# Substitutions in a minibinder against a Chloroflexota acyl-CoA thioesterase

The target is an acyl-CoA thioesterase from Chloroflexota, and the starting design is an 83-residue minibinder. Every structure and outcome here is computed, with none measured in an experiment.

Target sequence: MPENQFKFYAPVKVRYNETDLQGHVNFIHYYAYFDVGLIEYMEEIRYGYETMLAEGADFLYAESHCEYKSSAKWPEVLRIYTRVAHMGRRSLRFGFKVRAESDQRLIAVGHIAAVTADKDTFEVRPIPERMRQAVERYEGA

Starting design: MRTYRVRVRAIFEDGTEEEVTKEIPIEDDNPDAIERASVRVNPEGEILVIFPGKNPGQGAVTIFNASFRPARRAELLSVELVS

Predicted starting complex, target first:
Amino acid sequence: MPENQFKFYAPVKVRYNETDLQGHVNFIHYYAYFDVGLIEYMEEIRYGYETMLAEGADFLYAESHCEYKSSAKWPEVLRIYTRVAHMGRRSLRFGFKVRAESDQRLIAVGHIAAVTADKDTFEVRPIPERMRQAVERYEGA
Amino acid sequence: MRTYRVRVRAIFEDGTEEEVTKEIPIEDDNPDAIERASVRVNPEGEILVIFPGKNPGQGAVTIFNASFRPARRAELLSVELVS
Repeated sequence: MPENQFKFYAPVKVRYNETDLQGHVNFIHYYAYFDVGLIEYMEEIRYGYETMLAEGADFLYAESHCEYKSSAKWPEVLRIYTRVAHMGRRSLRFGFKVRAESDQRLIAVGHIAAVTADKDTFEVRPIPERMRQAVERYEGA
Repeated sequence: MRTYRVRVRAIFEDGTEEEVTKEIPIEDDNPDAIERASVRVNPEGEILVIFPGKNPGQGAVTIFNASFRPARRAELLSVELVS
């Protein structure tokens, strides 16, 4: 997978309490790292999560996937490369690649499939137009 | 990257039972792991479809159900290569 598909990453410091006795990060924490990448990506494209909520929309995660290539350790800094890999009318697929900052070792790859929904009723709705435009502007030509 | 059609029979906490099918793009091209795939439901109600890796500490996990729809039980029906 070419690295140049990603224009953005969020840095995450591994916390000691995220690791086992040998200092390796438990796999479940990678989904939390994906969430950090997703939220910071929204700020990067200038359509932050709070703006989404103010427009009455929220994400519901339909499915998440993580492929573990090697372990992260405390006290490493991880780069959570994040992009929108696909955008439908009512859904987005966020793609992730996690690398260790010190040696660029590939730690994990994955995605989150999200649908946009009314924040109060949870009914699926079209992606807010401002969000679509922000994503298209950032990921497109 | 290859896309796999993953079929799961799930019993949700709301009492409904459904066959749920998703097409999951998997970046790691390890067909032996796909053949040995399995499913479990954790205490939070997440359906975890597990693809074992070749080496210790490798593999993949898919959280298969929507965050707002916790499951009680699940059975993996099939994993098929689509593309």

The binder lays its fifth strand alongside the target strand running from L60 to Y68. Binder G59, V61 and I63 form backbone hydrogen bonds with target Y68, C66 and S64, respectively. At one end, binder F68 rests against target L60. Toward the other, the binder loop carrying E27 and D28 meets target E67.

Substitutions are always in the binder, and each round is compared with the parent, the best design up to that point.

## Round 1

F to T at position 51, with I to D at position 63, underperforms the parent by a wide margin in silico. The variant cannot be placed reliably on the target. Binder I63 lay against target Y31, where a carboxylate would probably be costly to bury. F51 had no stable target contact but may support the fold, so either substitution could be responsible.

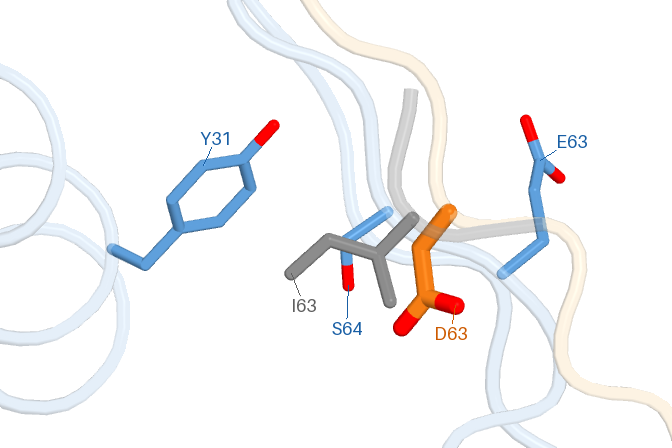
I to D at position 63, with the variant laid onto the parent's pose, showing the old side chain in gray, the new in orange, and target Y31, E63 and S64 in blue. Dashes in these pictures mark polar contacts in a single prediction; the text goes by what most predictions agree on, which may be fewer bonds.

## Round 2

L to R at position 81 greatly outperforms the parent in silico and is carried forward. Neither side chain at this sixth-strand position holds a target contact. Elsewhere, binder K22 and E27 gain salt bridges to target E63 and K69, and binder P25 gains a backbone hydrogen bond to target H65. Binder I24 and I63 lose their packing against target H65 and S64. The benefit appears indirect, and the contacts do not show how arginine produces it.

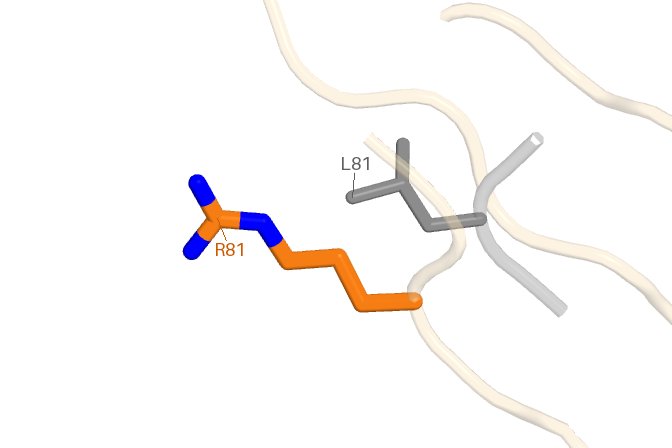
L to R at position 81, with no target residue near enough to draw.

## Round 3

With I to V at position 63, the design underperforms in silico. Valine keeps both the contact with target Y31 and the backbone bond to target S64, so no lost contact explains the result. Being one carbon smaller, it may simply cover the ring less well.

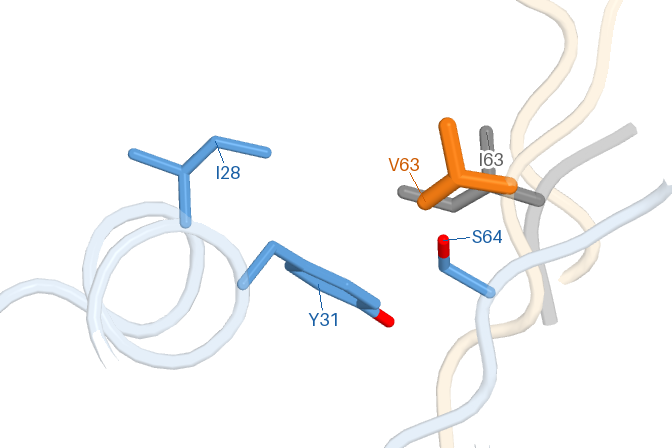
I to V at position 63, beside target I28, Y31 and S64.

## Round 4

D to P at position 28 underperforms heavily in silico. The loop aspartate made a backbone hydrogen bond to target E67 and a salt bridge to target K69, while proline keeps no lasting contact. Binder E27 and Q58 also lose interactions with that lysine. Proline lacks both a charge and a backbone NH, and its rigidity may reshape the loop.

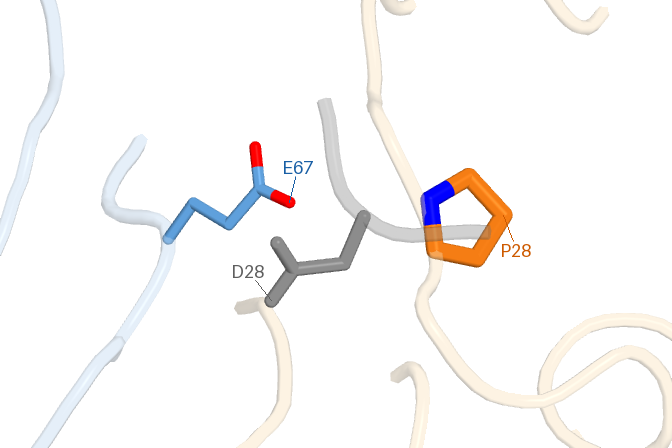
D to P at position 28 near target E67, with the parent laid onto the new pose.

## Round 5

K to R at position 22 performs on a par with the parent in silico, and lysine stays. Both side chains reach from the second strand to form a salt bridge with target E63, suggesting that either positive group serves.

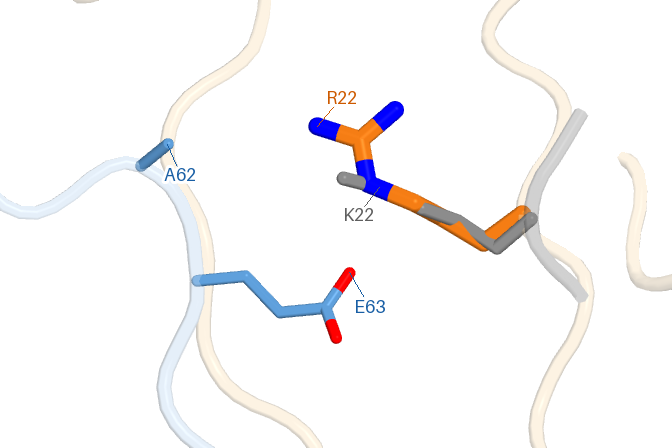
K to R at position 22, beside target A62 and E63.

## Round 6

The substitution R to M at position 40 underperforms in silico. Arginine, on the third strand, only grazed target F27, and methionine makes no consistent contact. So faint an interaction explains little, though the lost charge may matter.

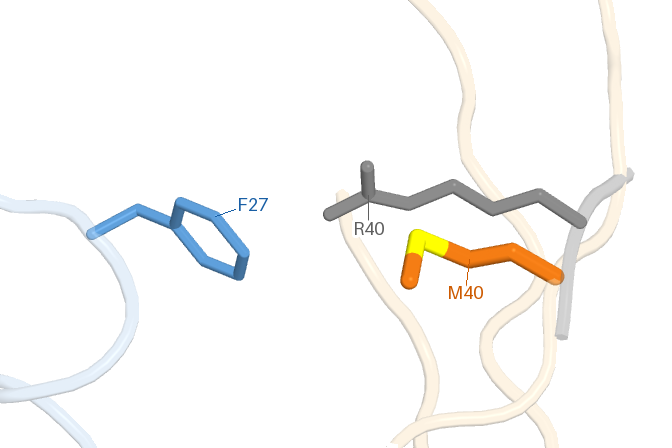
R to M at position 40, near target F27.

## Round 7

I to Y at position 24 underperforms by a large margin in silico. Tyrosine presses against target H65, which isoleucine only brushed. However, binder P25 and D28 lose their backbone hydrogen bonds to target H65 and E67, and binder Q58 loses its packing against target K69. The bulky ring plausibly displaces the neighboring backbone.

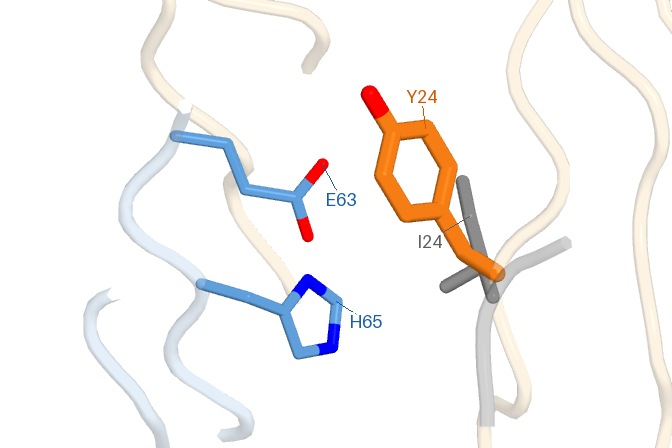
I to Y at position 24, beside target E63 and H65.

## Round 8

Together, E to L at position 13 and T to V at position 21 strongly underperform in silico. Neither position, in a loop and the second strand respectively, engages the target before or after. Binder K22 trades its salt bridge with target E63 for simple packing, while binder I63 gains contact with target S64 and binder S67 a backbone bond with target Y61. The lost bridge may contribute, but the two substitutions cannot be separated.

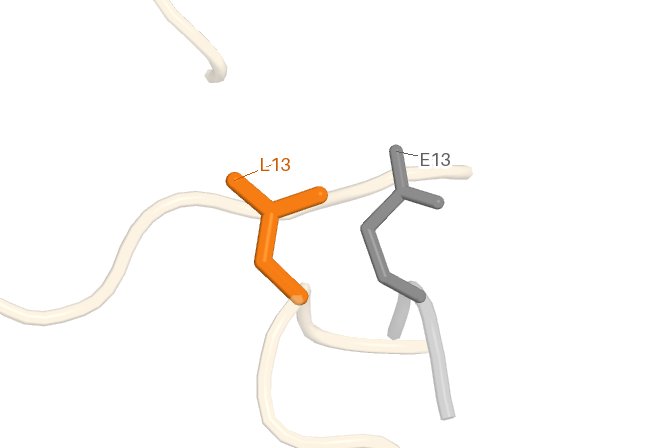
E to L at position 13, with the parent laid onto the new pose and no target residue near enough to draw.

## Round 9

Pairing I to N at position 26 with E to F at position 27 gives a design that underperforms severely in silico. Position 26 loses its faint contact with target E67. Binder F27 lies against that glutamate, but without the earlier backbone bond to it or the salt bridge to target K69. Binder D28 also loses its backbone bond, and Q58 its packing. A new contact between binder F68 and target Y61 apparently cannot offset the damage to this polar network.

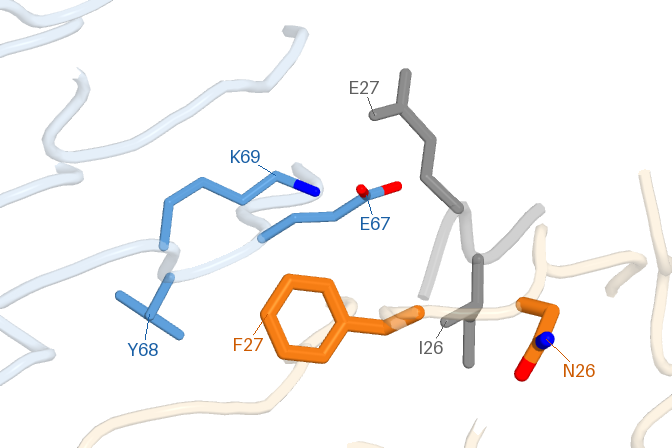
I to N at position 26 and E to F at position 27 near target E67, Y68 and K69, with the parent laid onto the new pose.

## Round 10

K to Q at position 22 plus D to L at position 28 greatly underperforms in silico, and no dependable binding arrangement emerges. The substitutions remove the charges that paired with target E63 and K69. Losing both bridges is a plausible cause, though the share of each is unknown.

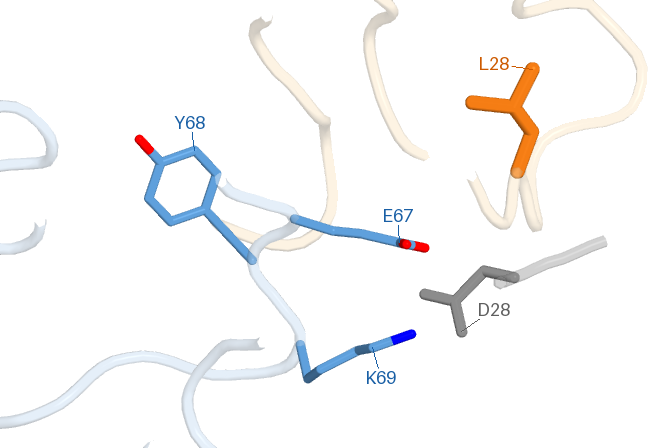
D to L at position 28 near target E67, Y68 and K69, with the variant laid onto the parent's pose.

## Round 11

V to M at position 61 underperforms the parent in silico. The backbone bonds to target Y31 and C66 persist, but side-chain packing moves from target Y68 to Y31. Binder K22 and I24 gain contacts, while binder P25 loses its bond to target H65, and binder E27 and Q58 lose interactions with target K69. The longer side chain may shift how the binder sits.

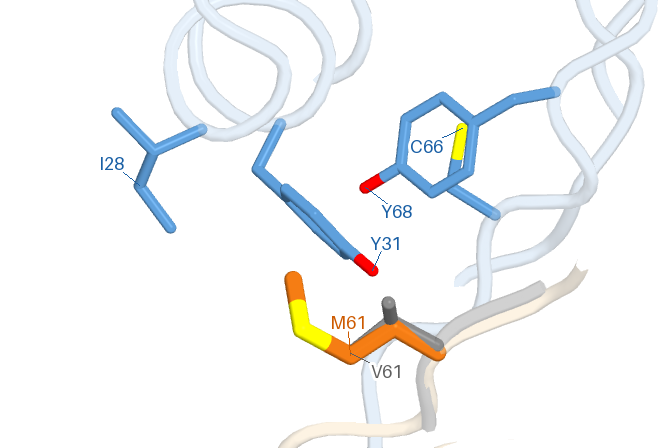
V to M at position 61, among target I28, Y31, C66 and Y68.

## Round 12

After I to S at position 63, the design underperforms in silico. The backbone bond to target S64 survives, but the contact with target Y31 disappears. Taken with the valine result, this suggests that the site favors a sizable nonpolar side chain.

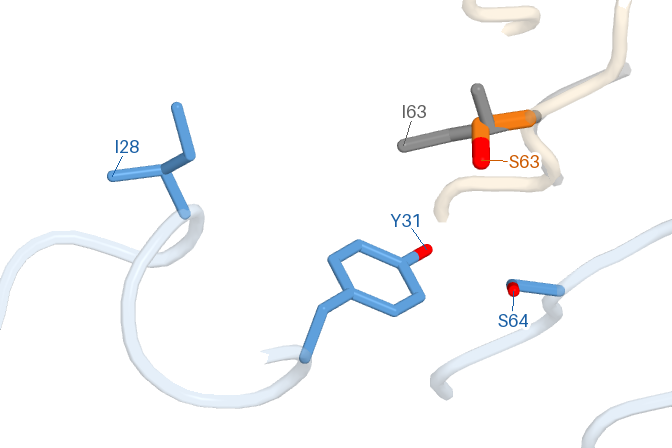
I to S at position 63, beside target I28, Y31 and S64.

## Round 13

P to N at position 25, combined with G to W at position 59, underperforms drastically in silico. The binder's placement becomes uncertain. In the parent, these residues make backbone bonds to target H65 and Y68, respectively. Tryptophan may obstruct strand pairing, and losing proline may loosen the second strand, but neither effect is isolated.

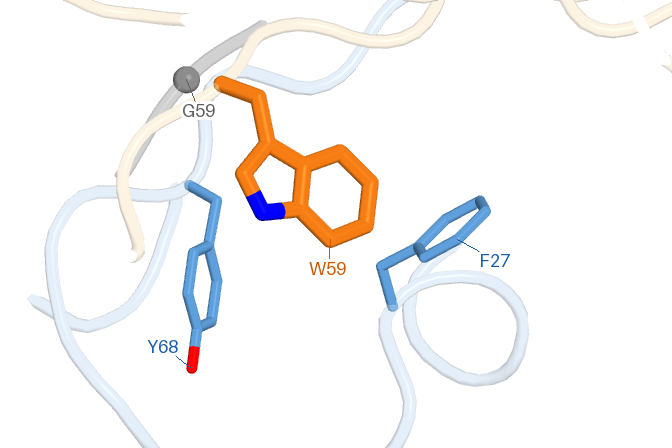
G to W at position 59, near target F27 and Y68.

## Round 14

I to E at position 24 underperforms in silico. Glutamate hydrogen-bonds to target H65 and lies against it, but also brings negative charge close to target E63. Binder K22 loses its bridge to that residue, and binder Q58 its packing against target K69. As with tyrosine, closer contact with the histidine seems to cost more useful interactions.

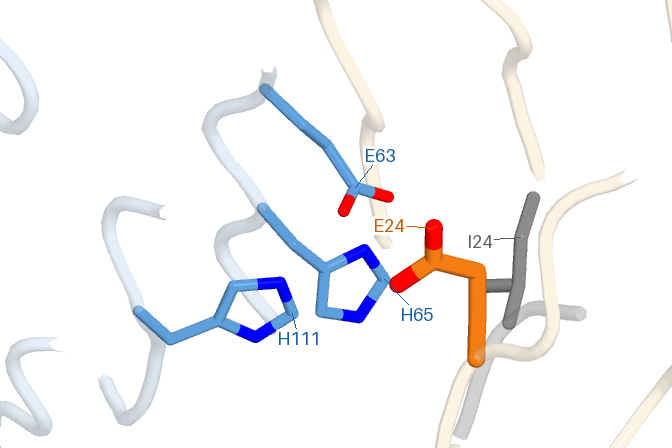
I to E at position 24, beside target E63, H65 and H111.

## Round 15

I to V at position 34, with A to V at position 71, outperforms the parent in silico, and both are carried forward. These loop positions have no persistent target contact in either design. Binder N65 gains a hydrogen bond to the backbone of target Y61, perhaps through a small adjustment within the binder. Neither substitution can be credited alone.

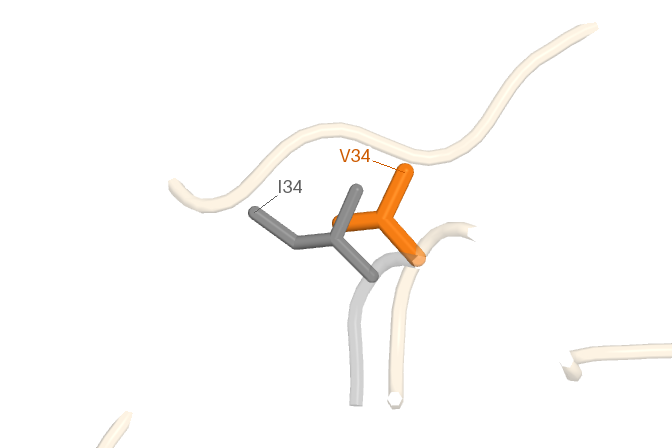
I to V at position 34, with no target residue near enough to draw.

## Round 16

The combination of Q to E at position 58 and F to R at position 68 underperforms sharply in silico. Binder Q58 rested on target K69, whereas glutamate only skims target Y68 and K69, forming no salt bridge. Binder F68 covered target L60 and A62, whereas arginine just grazes target L60 and F122. That nonpolar patch probably suits a ring better than a charge, though both changes may contribute.

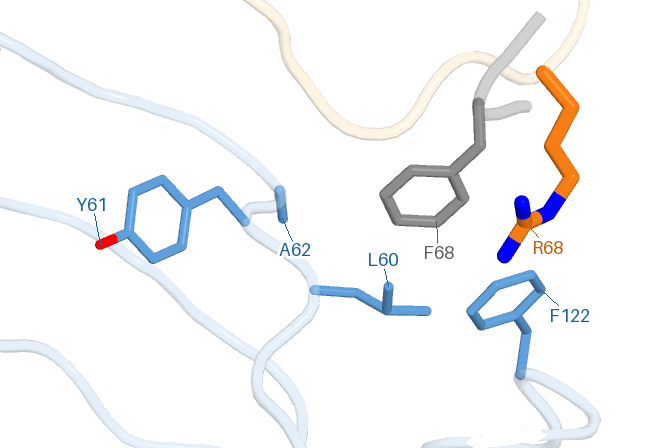
F to R at position 68, near target L60, Y61, A62 and F122.

## Round 17

I to L at position 26 and F to V at position 64 jointly underperform in silico. Leucine makes firmer contact with target E67, and binder T62 gains packing against target H65. Valine, however, scarcely reaches target A62 and E63, where phenylalanine lay against E63. That loss may outweigh the gains.

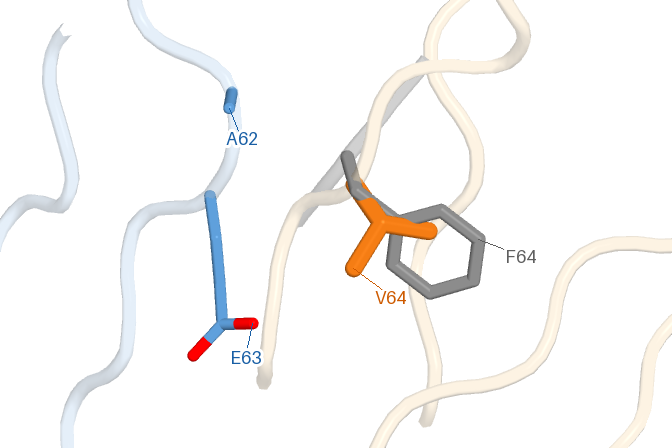
F to V at position 64, beside target A62 and E63.

## Round 18

On its own, F to S at position 64 underperforms by a wide margin in silico, leaving no trustworthy model of the complex. Serine removes the ring that lay against target E63. Consistent with the previous round, a large side chain here may support the interface, the binder's fifth strand, or both.

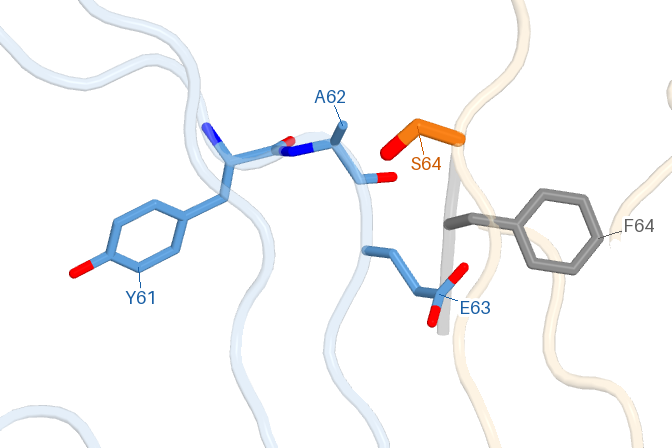
F to S at position 64 near target Y61, A62 and E63, with the variant laid onto the parent's pose.

## Round 19

Q to L at position 58, alongside N to M at position 65, strongly underperforms in silico. Leucine settles against target Y68 and S70 instead of K69. Methionine cannot reproduce the asparagine's hydrogen bond to the backbone of target Y61 and only brushes target A62. Binder P25 also loses contact with target H111. One or both amides seem to suit these loop sites better than nonpolar groups.

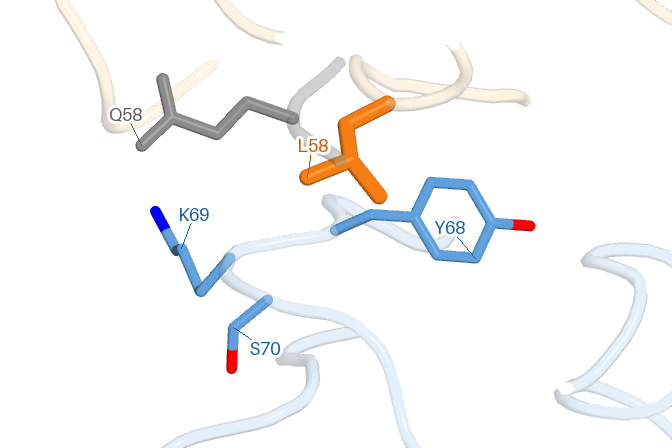
Q to L at position 58, beside target Y68, K69 and S70.

## The resulting design

The best design overall comes from round 15 and far outperforms the start in silico, with a confidently predicted interface. It carries I to V at position 34, A to V at position 71 and L to R at position 81, none of which holds a direct target contact.

Final design: MRTYRVRVRAIFEDGTEEEVTKEIPIEDDNPDAVERASVRVNPEGEILVIFPGKNPGQGAVTIFNASFRPVRRAELLSVERVS

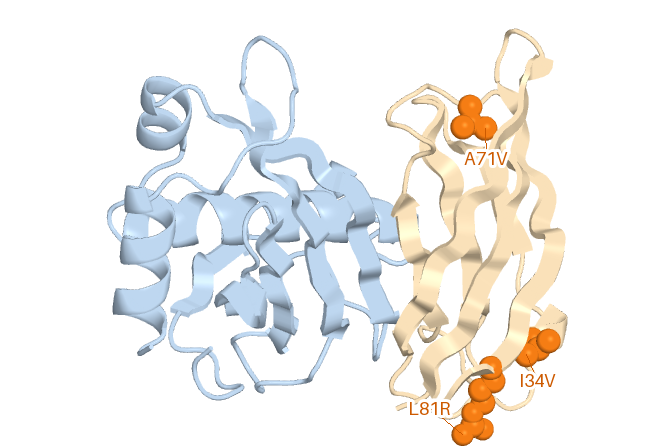
The whole final complex, with the target in pale blue, the binder in pale orange and side chains that differ from the start as orange spheres.

## What this target wants from a binder

The predictions favor a strand paired with the target backbone through binder G59, V61 and I63. Valine is preferred to methionine at 61, and isoleucine to smaller residues at 63, against target Y31. Phenylalanine is favored at binder 64 and, on evidence from a paired substitution, at 68 over target L60 and A62.

Around that strand, the predictions favor complementary charges: lysine or arginine at binder 22 for target E63, and acidic residues at binder 27 and 28 for target K69. Binder P25, Q58 and N65 add supporting contacts, although none is tested alone.

The modelled results argue against proline at binder 28, tyrosine or glutamate at 24, methionine at 40, and small polar residues at 63 or 64. Bulk at 59 is suspect too. Positions away from the interface are worth exploring, since they can move predicted binding substantially in either direction.